Editing a minibinder against a Flavobacterium acetyltransferase

The target was an acetyltransferase from Flavobacterium, with this sequence: MDCIIIGAGNYSNVLYNYMLDQNEPVRIVGFVDDNEALHGTEILGVPVLGGVKLLEELHDKAQGVYCPIGNNKIRVKLLKYARSLGYELPNFIHKSSVVGPNTNMGKGNYVMPGTVVMPNATLSDYVMLSMCISVGHDTFFEEGVFVANGCNLGGNIHFRKDTFVGMGATIISGVKLIGEKCIIGAGAVIIKDVPDFSTVVGNPGKVIKTAVPQS

The starting design was a minibinder of 73 residues: MTKEERLEEIREDFPDLQRHVEITFESLLAGAISEETKEADIEMHKDMFPNLTPELQEEAVQEVEDRFQARLQ

Backbone model:
Amino acid sequence: MDCIIIGAGNYSNVLYNYMLDQNEPVRIVGFVDDNEALHGTEILGVPVLGGVKLLEELHDKAQGVYCPIGNNKIRVKLLKYARSLGYELPNFIHKSSVVGPNTNMGKGNYVMPGTVVMPNATLSDYVMLSMCISVGHDTFFEEGVFVANGCNLGGNIHFRKDTFVGMGATIISGVKLIGEKCIIGAGAVIIKDVPDFSTVVGNPGKVIKTAVPQS
Amino acid sequence: MTKEERLEEIREDFPDLQRHVEITFESLLAGAISEETKEADIEMHKDMFPNLTPELQEEAVQEVEDRFQARLQ
């Protein structure tokens, strides 16, 4: 399958390096990025073809799209856009990660090196699990959740959509729900459920802000 | 994407990056992370805003850092 990567920044370079290293059964035919300064440049011999809107014209060149951008708002928006154009959204699973049995995955998910997902988990759509993460059994990720490097996540936790889990955070088993569009600060230790739209920092984690929904 | 739409995204991204960097500083002040982890976390957040130039990313971070330094005095 021929694919395009949305983004020509650091995360896209990293993803493409991993794809080459593990002989991913896809061919990357181009990158698209709205930064005009990158147009016509190359990443490991593959051209940056133009802006993201060029996807409307690339169906003859590619059938699939990746978007490894860490920002939830940007990643989800761009993957949904590509999906609306009829592109497939393959998952990426690094060869060093362990995805346990009976774990369900939707579309456009990313599991980066050294991550271990225990059995019976769910990654809905557009979920990004970065490097060296542990995920307990039966944990459920709604669409667009991002988990940064080095997090330890317990079992039976439901992560609601678009939540950001910062680098090195711990969420203990016994926590049942992390609300939607939350920001879990780097290094936080979460010992209780987190309400929707909340920012949590510290050990133990304390809610320092809860936003009013704006859409 | 039109140039007007791109400019609109940049206007939203600058304060969004600042909000994340503020949370990184709050995590440092709460004792949850080291200075080295704070620096790594800030670099991660800059990478999450590819529509901002490196100059704008650094300006956003510096403004937050200046505000936090003023609080410590």

Every structure and every effect on binding described here was predicted by computer, and none was measured.

The first variant made the edits Glu26→Tyr/Asp41→Phe/Asp47→Asn in the binder. Glu26, on helix 1, had rested against the target's Val201 and Ile208. On helix 2, Asp41 had grazed the target's Met167 and Ala186, and Asp47 its Asn10 and Tyr11. The model said that these edits greatly weakened the interface. It could not place the variant reliably, so there were no new contacts to inspect and no single edit to blame. The starting design remained the current lead.

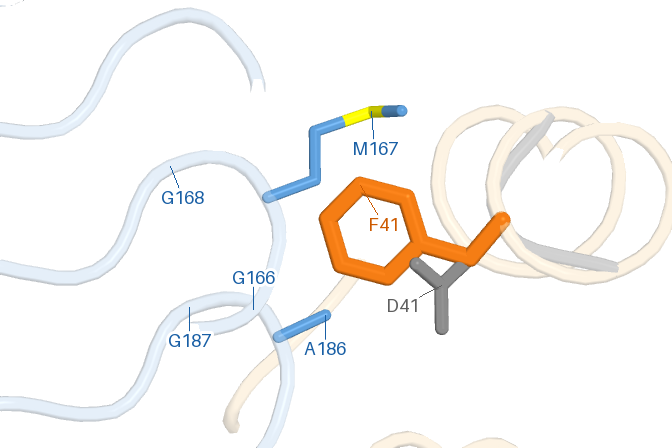
Asp41→Phe is overlaid on the earlier pose near the target's Met167, Ala186 and Gly187, with the old side chain gray, the new one orange and target residues blue. In every panel, a dashed line is a polar contact in that particular model; some don't hold up in repeat predictions, and the text doesn't count them.

Next came Lys3→Asn/His20→Glu/Asp41→Leu. On helix 1, Lys3 had made no lasting contact and His20 had leaned on the target's Ile183, while Asp41 had its light touch on target Met167 and Ala186. These edits, when placed in the current lead, shifted predicted binding very unfavorably. No dependable pose emerged. A carboxylate may have been a poor neighbor for the nonpolar Ile183, although the other edits could also have contributed.

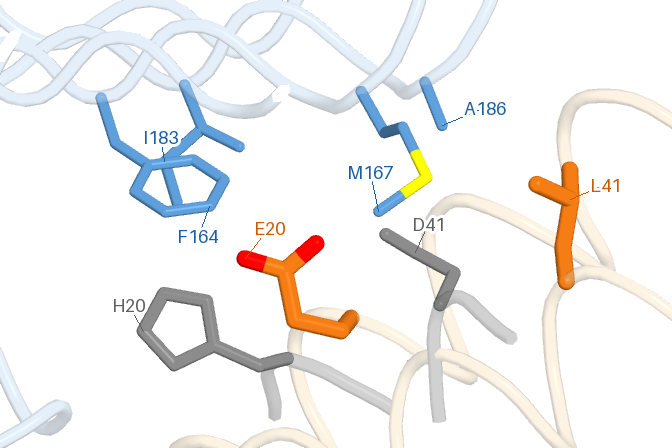
His20→Glu/Asp41→Leu is shown with the target's Phe164, Met167, Ile183 and Ala186.

Met1→Tyr/Met44→Val/Asp47→Ser changed both the edge and the middle of the interface. Met1 had brushed the target's Asp34 and Lys53, and Asp47 its Asn10 and Tyr11, whereas Met44, on helix 2, had nestled against target Ala148, Phe164 and Met167. Computed against the current lead, the outcome was strongly negative for binding. The binder's position became uncertain. Valine is short and branched and perhaps could not reach the patch that methionine covered, but it was not tried alone.

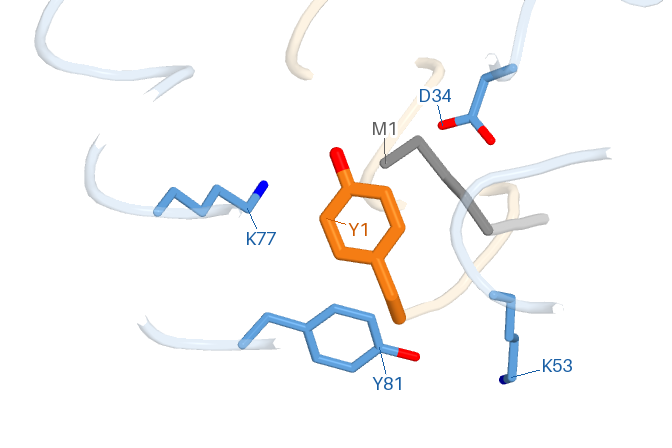
Met1→Tyr is overlaid on the earlier pose near the target's Asp34, Lys53, Lys77 and Tyr81.

Ser27→Gln was a single edit on helix 1, where the serine had skimmed the target's Gly185, Ala186 and Val201. Once it was made, the predicted interaction was severely undermined. The model found no convincing arrangement for the pair. The likely reason was space: the helix passed close to the target's backbone here, leaving little room for a longer side chain.

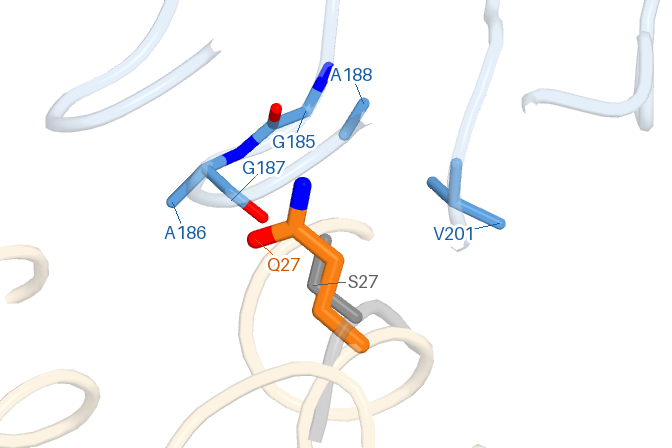
Ser27→Gln is overlaid on the earlier pose beside the target's Gly185, Ala186 and Val201.

Asp41→Trp replaced only the binder aspartate lying at the edge of the target's Met167 and Ala186. In predicted binding, the advantage went to the current lead by a wide margin. The variant had no trustworthy pose. A large, rigid indole ring probably could not fit against these target loops, however well its nonpolar surface might otherwise suit methionine and alanine.

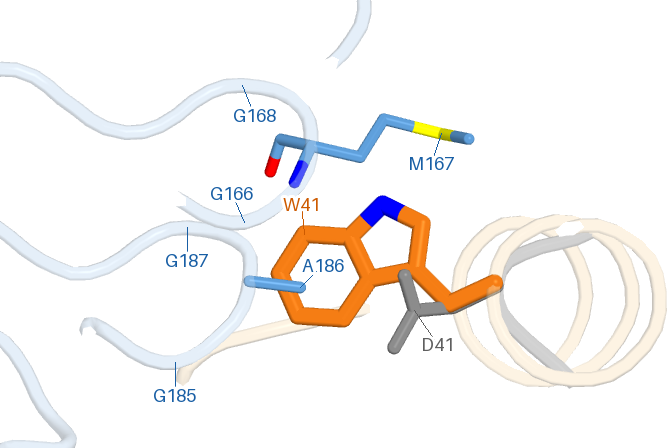
Asp41→Trp is overlaid on the earlier pose among the target's Gly166, Met167, Ala186 and Gly187.

Then came Lys3→Leu/Glu26→Gln/Met44→Gln. Lys3 had no regular partner, Glu26 had lain on the target's Val201 and Ile208, and Met44 on its Ala148, Phe164 and Met167. According to the model, the edits weakened the interface. Leu3 stayed free of the target, Gln26 retained only Ile208, and Gln44 only Met167. The binder's Met48 also came away from target Phe146. A polar amide at position 44 plausibly suited the hydrophobic patch less well than methionine, though its share of the loss was not isolated.

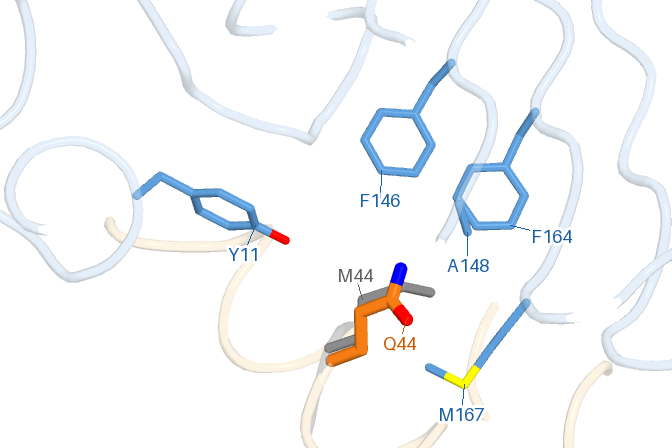
Met44→Gln is shown with the target's Phe146, Ala148, Phe164 and Met167.

His20→Tyr/Ile23→Ala/Ser27→Ala ran along one face of helix 1. His20 had touched the target's Ile183, Ile23 had pressed on its Ile183 and Thr199, and Ser27 had just reached its Gly185, Ala186 and Val201. Placed in the current lead, these edits shifted predicted binding favorably, and all three were carried forward.

Tyr20 now spanned the target's Phe164 and Ile183, while both alanines made only faint contact. The binder's Arg19 settled onto target Ile183, although Met48 lost target Phe146. The larger ring may have covered more nonpolar surface while the smaller side chains let the helix sit more comfortably, but the credit belonged to the set.

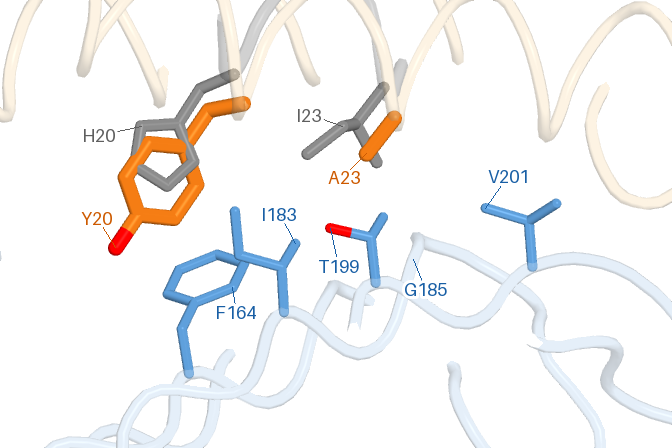
His20→Tyr/Ile23→Ala is shown with the target's Phe164, Ile183, Thr199 and Val201.

The new lead received Arg19→Phe/Glu22→Tyr/Asp41→Met. On helix 1, Arg19 had lain against the target's Ile183 and Glu22 had grazed its Lys209; Asp41 still sat loosely by target Met167 and Ala186. The computed outcome against the current lead was heavily negative for binding. Without a reliable pose, the contacts could not explain why. Once more, though, a hydrophobic residue at position 41 had accompanied a large loss.

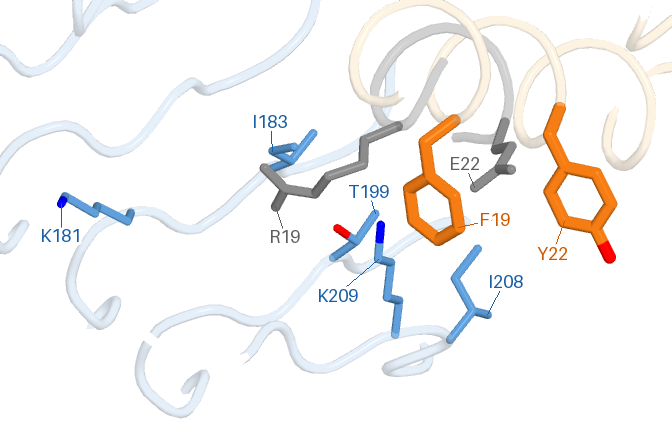
Arg19→Phe/Glu22→Tyr is shown with the target's Lys181, Ile183, Ile208 and Lys209.

Glu12→Arg/Ala32→Ile/Pro50→Ala followed. Glu12, on helix 1, had formed a salt bridge with the target's Lys73. In the binder's loops, Ala32 had sat on target Gly187 and Pro50 on target Ile74. With these edits made, the modelled interaction was badly undermined, and the binder could not be positioned with confidence. Arginine would have faced a like charge, and isoleucine may have crowded the glycine backbone; either could have mattered.

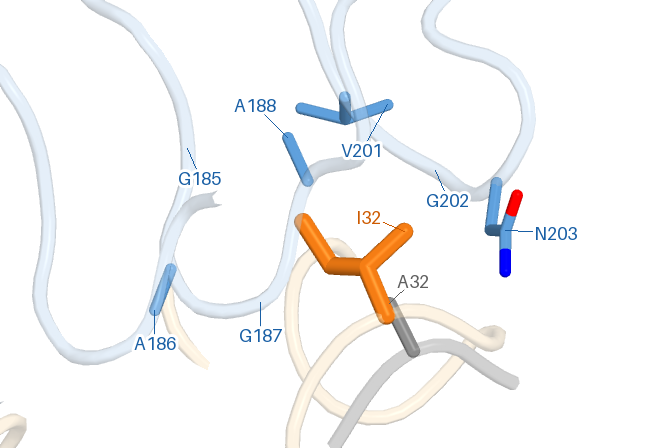
Ala32→Ile is overlaid on the earlier pose near the target's Ala186, Gly187 and Gly202.

Glu12→Pro/Glu22→Tyr/Glu26→Asp replaced three glutamates of helix 1. The first had paired with the target's Lys73, the second had brushed its Lys209, and the third had rested on its Val201 and Ile208. The advantage in predicted binding lay overwhelmingly with the current lead. Pro12 and Tyr22 held no stable contacts, while Asp26 kept its neighbors. Elsewhere, binder Arg6 gained a salt bridge to target Asp34 and Phe49 met target Asn71, but Met48 lost its backbone hydrogen bond to that asparagine and Pro50 left target Ile74. Removing a charge pair while putting proline into a helix was a plausible cause.

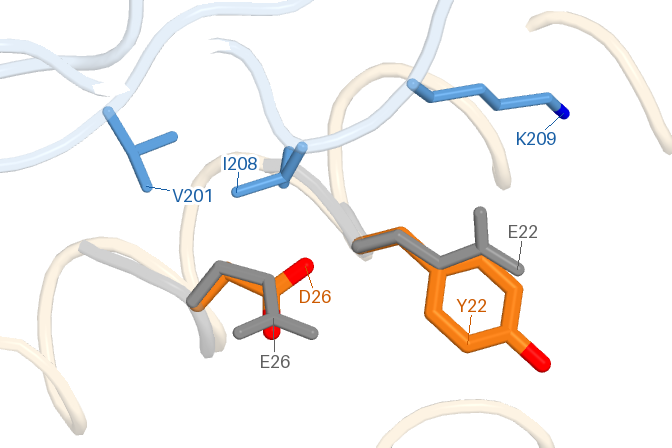
Glu22→Tyr/Glu26→Asp is shown with the target's Val201, Ile208 and Lys209.

Glu26→Phe changed just the binder residue lying across the target's Val201 and Ile208. The model said that this weakened the interface. Phenylalanine touched the same partners, so the contacts did not account for the loss. Perhaps glutamate suited a partly exposed site, packing with its methylene groups while its charge faced water.

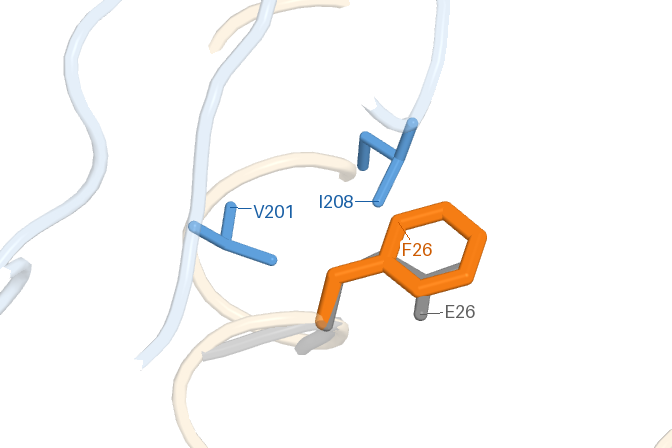
Glu26→Phe is shown with the target's Val201 and Ile208.

Met44→Trp enlarged a helix 2 residue that, in the current lead, had rested on the target's Ala148 and Phe164. Placed there, it shifted predicted binding unfavorably. Trp44 kept Phe164 and traded Ala148 for target Phe146, and binder Glu22 gained a salt bridge to target Lys209. However, the binder's Met48, one turn along, lost its packing against target Asn71 and Phe164. The ring seemed to have found room at its neighbor's expense.

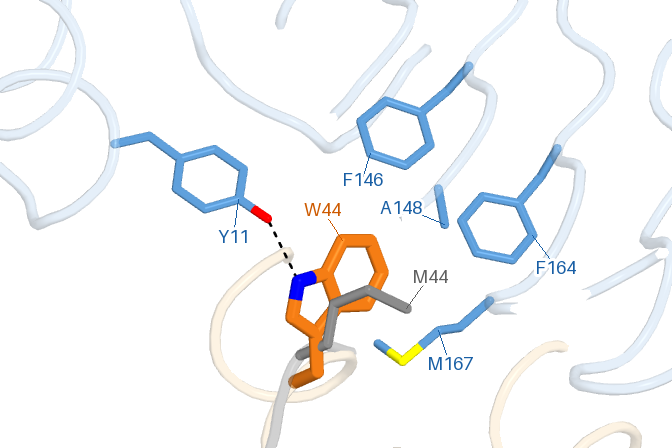
Met44→Trp is shown with the target's Phe146, Ala148, Phe164 and Met167.

Ala27→Pro returned to helix 1, where alanine had lightly touched the target's Ala186 and Val201. Computed against the current lead, the result was sharply negative for binding. No credible pose was found. Proline lacks the amide hydrogen that a helix uses for hydrogen bonding, and it may have distorted the backbone just where binder and target came close.

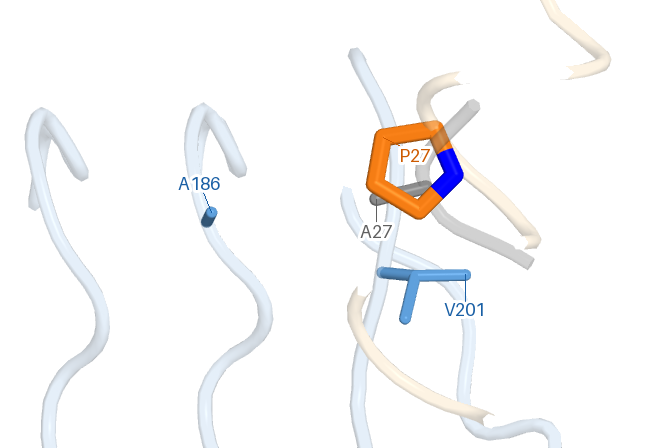
Ala27→Pro is shown with the target's Ala186 and Val201.

Pro50→Tyr altered the loop after helix 2, where proline had leaned on the target's Ile74. Once the edit was made, the predicted interaction was undermined. Tyr50 lay against target Ile69 instead. Binder Glu22 paired with target Lys209 and Phe49 reached target Asn71, but Met48 lost its backbone hydrogen bond to Asn71. That exchange of contacts offered no clear explanation; proline's stiffness may have helped to shape the loop.

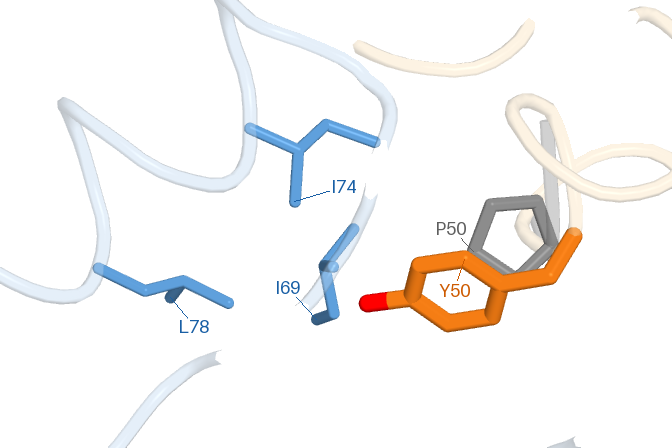
Pro50→Tyr is shown with the target's Ile69, Ile74 and Leu78.

Asp41→Glu added one methylene group to the helix 2 residue that had only grazed the target's Met167 and Ala186. In predicted binding, the advantage went to the variant, which became the current lead. Glu41 packed against both residues and made a hydrogen bond to the backbone of Met167. Binder Met44 gained target Phe146 and Phe49 gained target Asn71, while Met48 gave up its backbone hydrogen bond to Asn71 and Pro50 left target Ile74. The extra length probably brought the carboxylate within reach of a backbone amide, an interaction that aspartate seemed too short to make and that the hydrophobic replacements could not have matched.

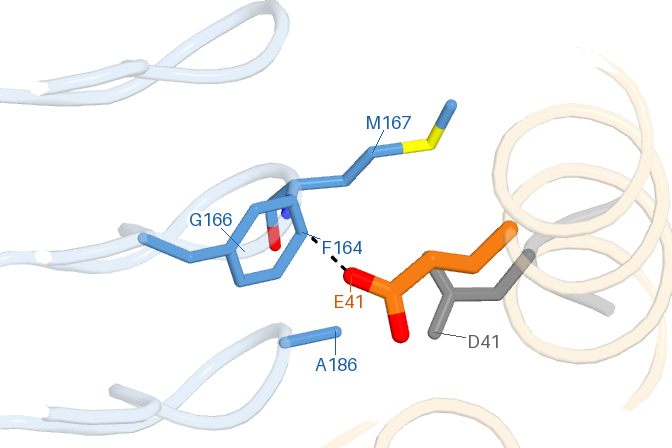
Asp41→Glu is shown with the target's Phe164, Gly166, Met167 and Ala186.

Met48→Thr shortened the residue at the end of helix 2, which had stretched across the target's Gly70, Asn71 and Phe164. The model indicated a much weaker interface and gave no dependable placement. Threonine, being short, branched and polar, presumably could not bridge these separate target loops as methionine had.

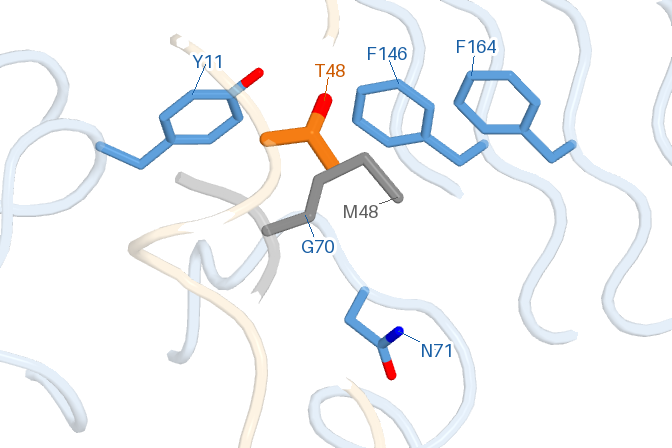
Met48→Thr is overlaid on the earlier pose near the target's Gly70, Asn71, Phe146 and Phe164.

Another variant carried Arg11→Ile/Ala32→Ser/His45→Leu. Arg11, on helix 1, had no persistent contact, Ala32 had sat against the target's Gly187, and His45, on helix 2, against its Phe164. When placed in the current lead, these edits moved predicted binding far in the unfavorable direction, leaving the pose unresolved. A hydroxyl in a tight spot or the loss of a ring beside Phe164 could have been responsible, but the edits were not separated.

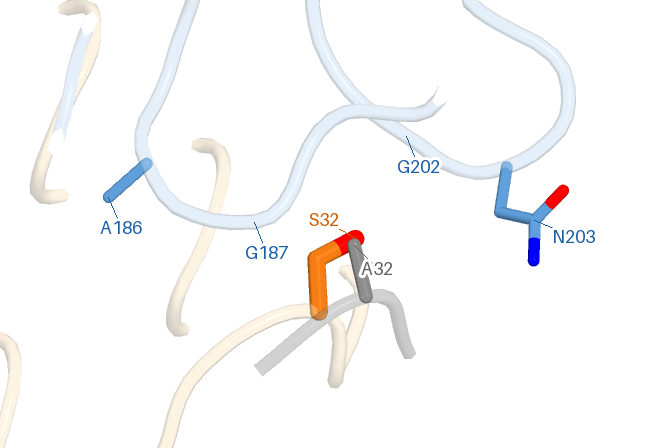
Ala32→Ser is shown with the target's Ala186, Gly187, Gly202 and Asn203.

The best design overall therefore carried His20→Tyr/Ile23→Ala/Ser27→Ala/Asp41→Glu. It was predicted to bind better than the starting design, and its interface was modelled with confidence. Its sequence was: MTKEERLEEIREDFPDLQRYVEATFEALLAGAISEETKEAEIEMHKDMFPNLTPELQEEAVQEVEDRFQARLQ

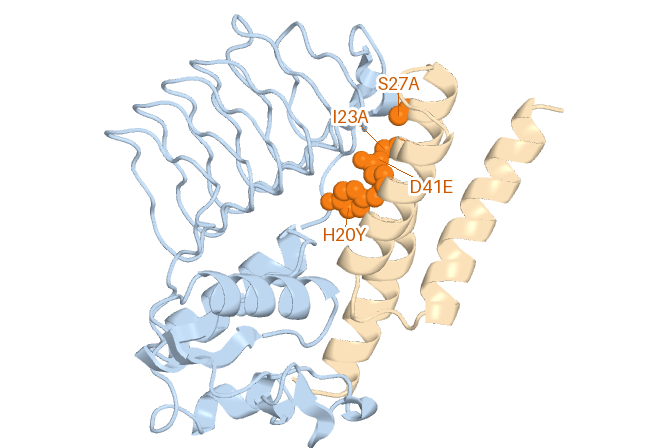
The whole final complex is shown with the target pale blue, the binder pale orange and the side chains that differ from the start as orange spheres.

So what did this target want from a binder? The predictions favored well-fitted coverage of the hydrophobic surface around its Phe164 and Ile183. The binder's Tyr20 spanned both, supported by Arg19 and His45, while long, flexible methionines served at positions 44 and 48. At binder position 41, they favored glutamate, with the reach to hydrogen bond to the backbone of target Met167. They favored small side chains where the binder approached target Gly185 to Gly187, most clearly at position 27 and more tentatively at 32. Alanine at 23 and 27 and tyrosine at 20 were supported only as a group.

Around that core, the preferred design kept an acidic face on helix 1, with Glu9 paired to target Lys77, and Glu12 and Asp16 to target Lys73. It also kept Glu26 over target Val201 and Ile208, Ile33 on target Ala186, Asp47 hydrogen bonded to target Asn10, and proline at position 50.

The clearest things to avoid came from single edits to the binder: glutamine or proline at 27, tryptophan at 41 and threonine at 48 brought large predicted losses, and phenylalanine at 26, tryptophan at 44 and tyrosine at 50 brought plain ones. Even beside nonpolar target residues, the predictions favored suitable length and flexibility over sheer hydrophobic bulk.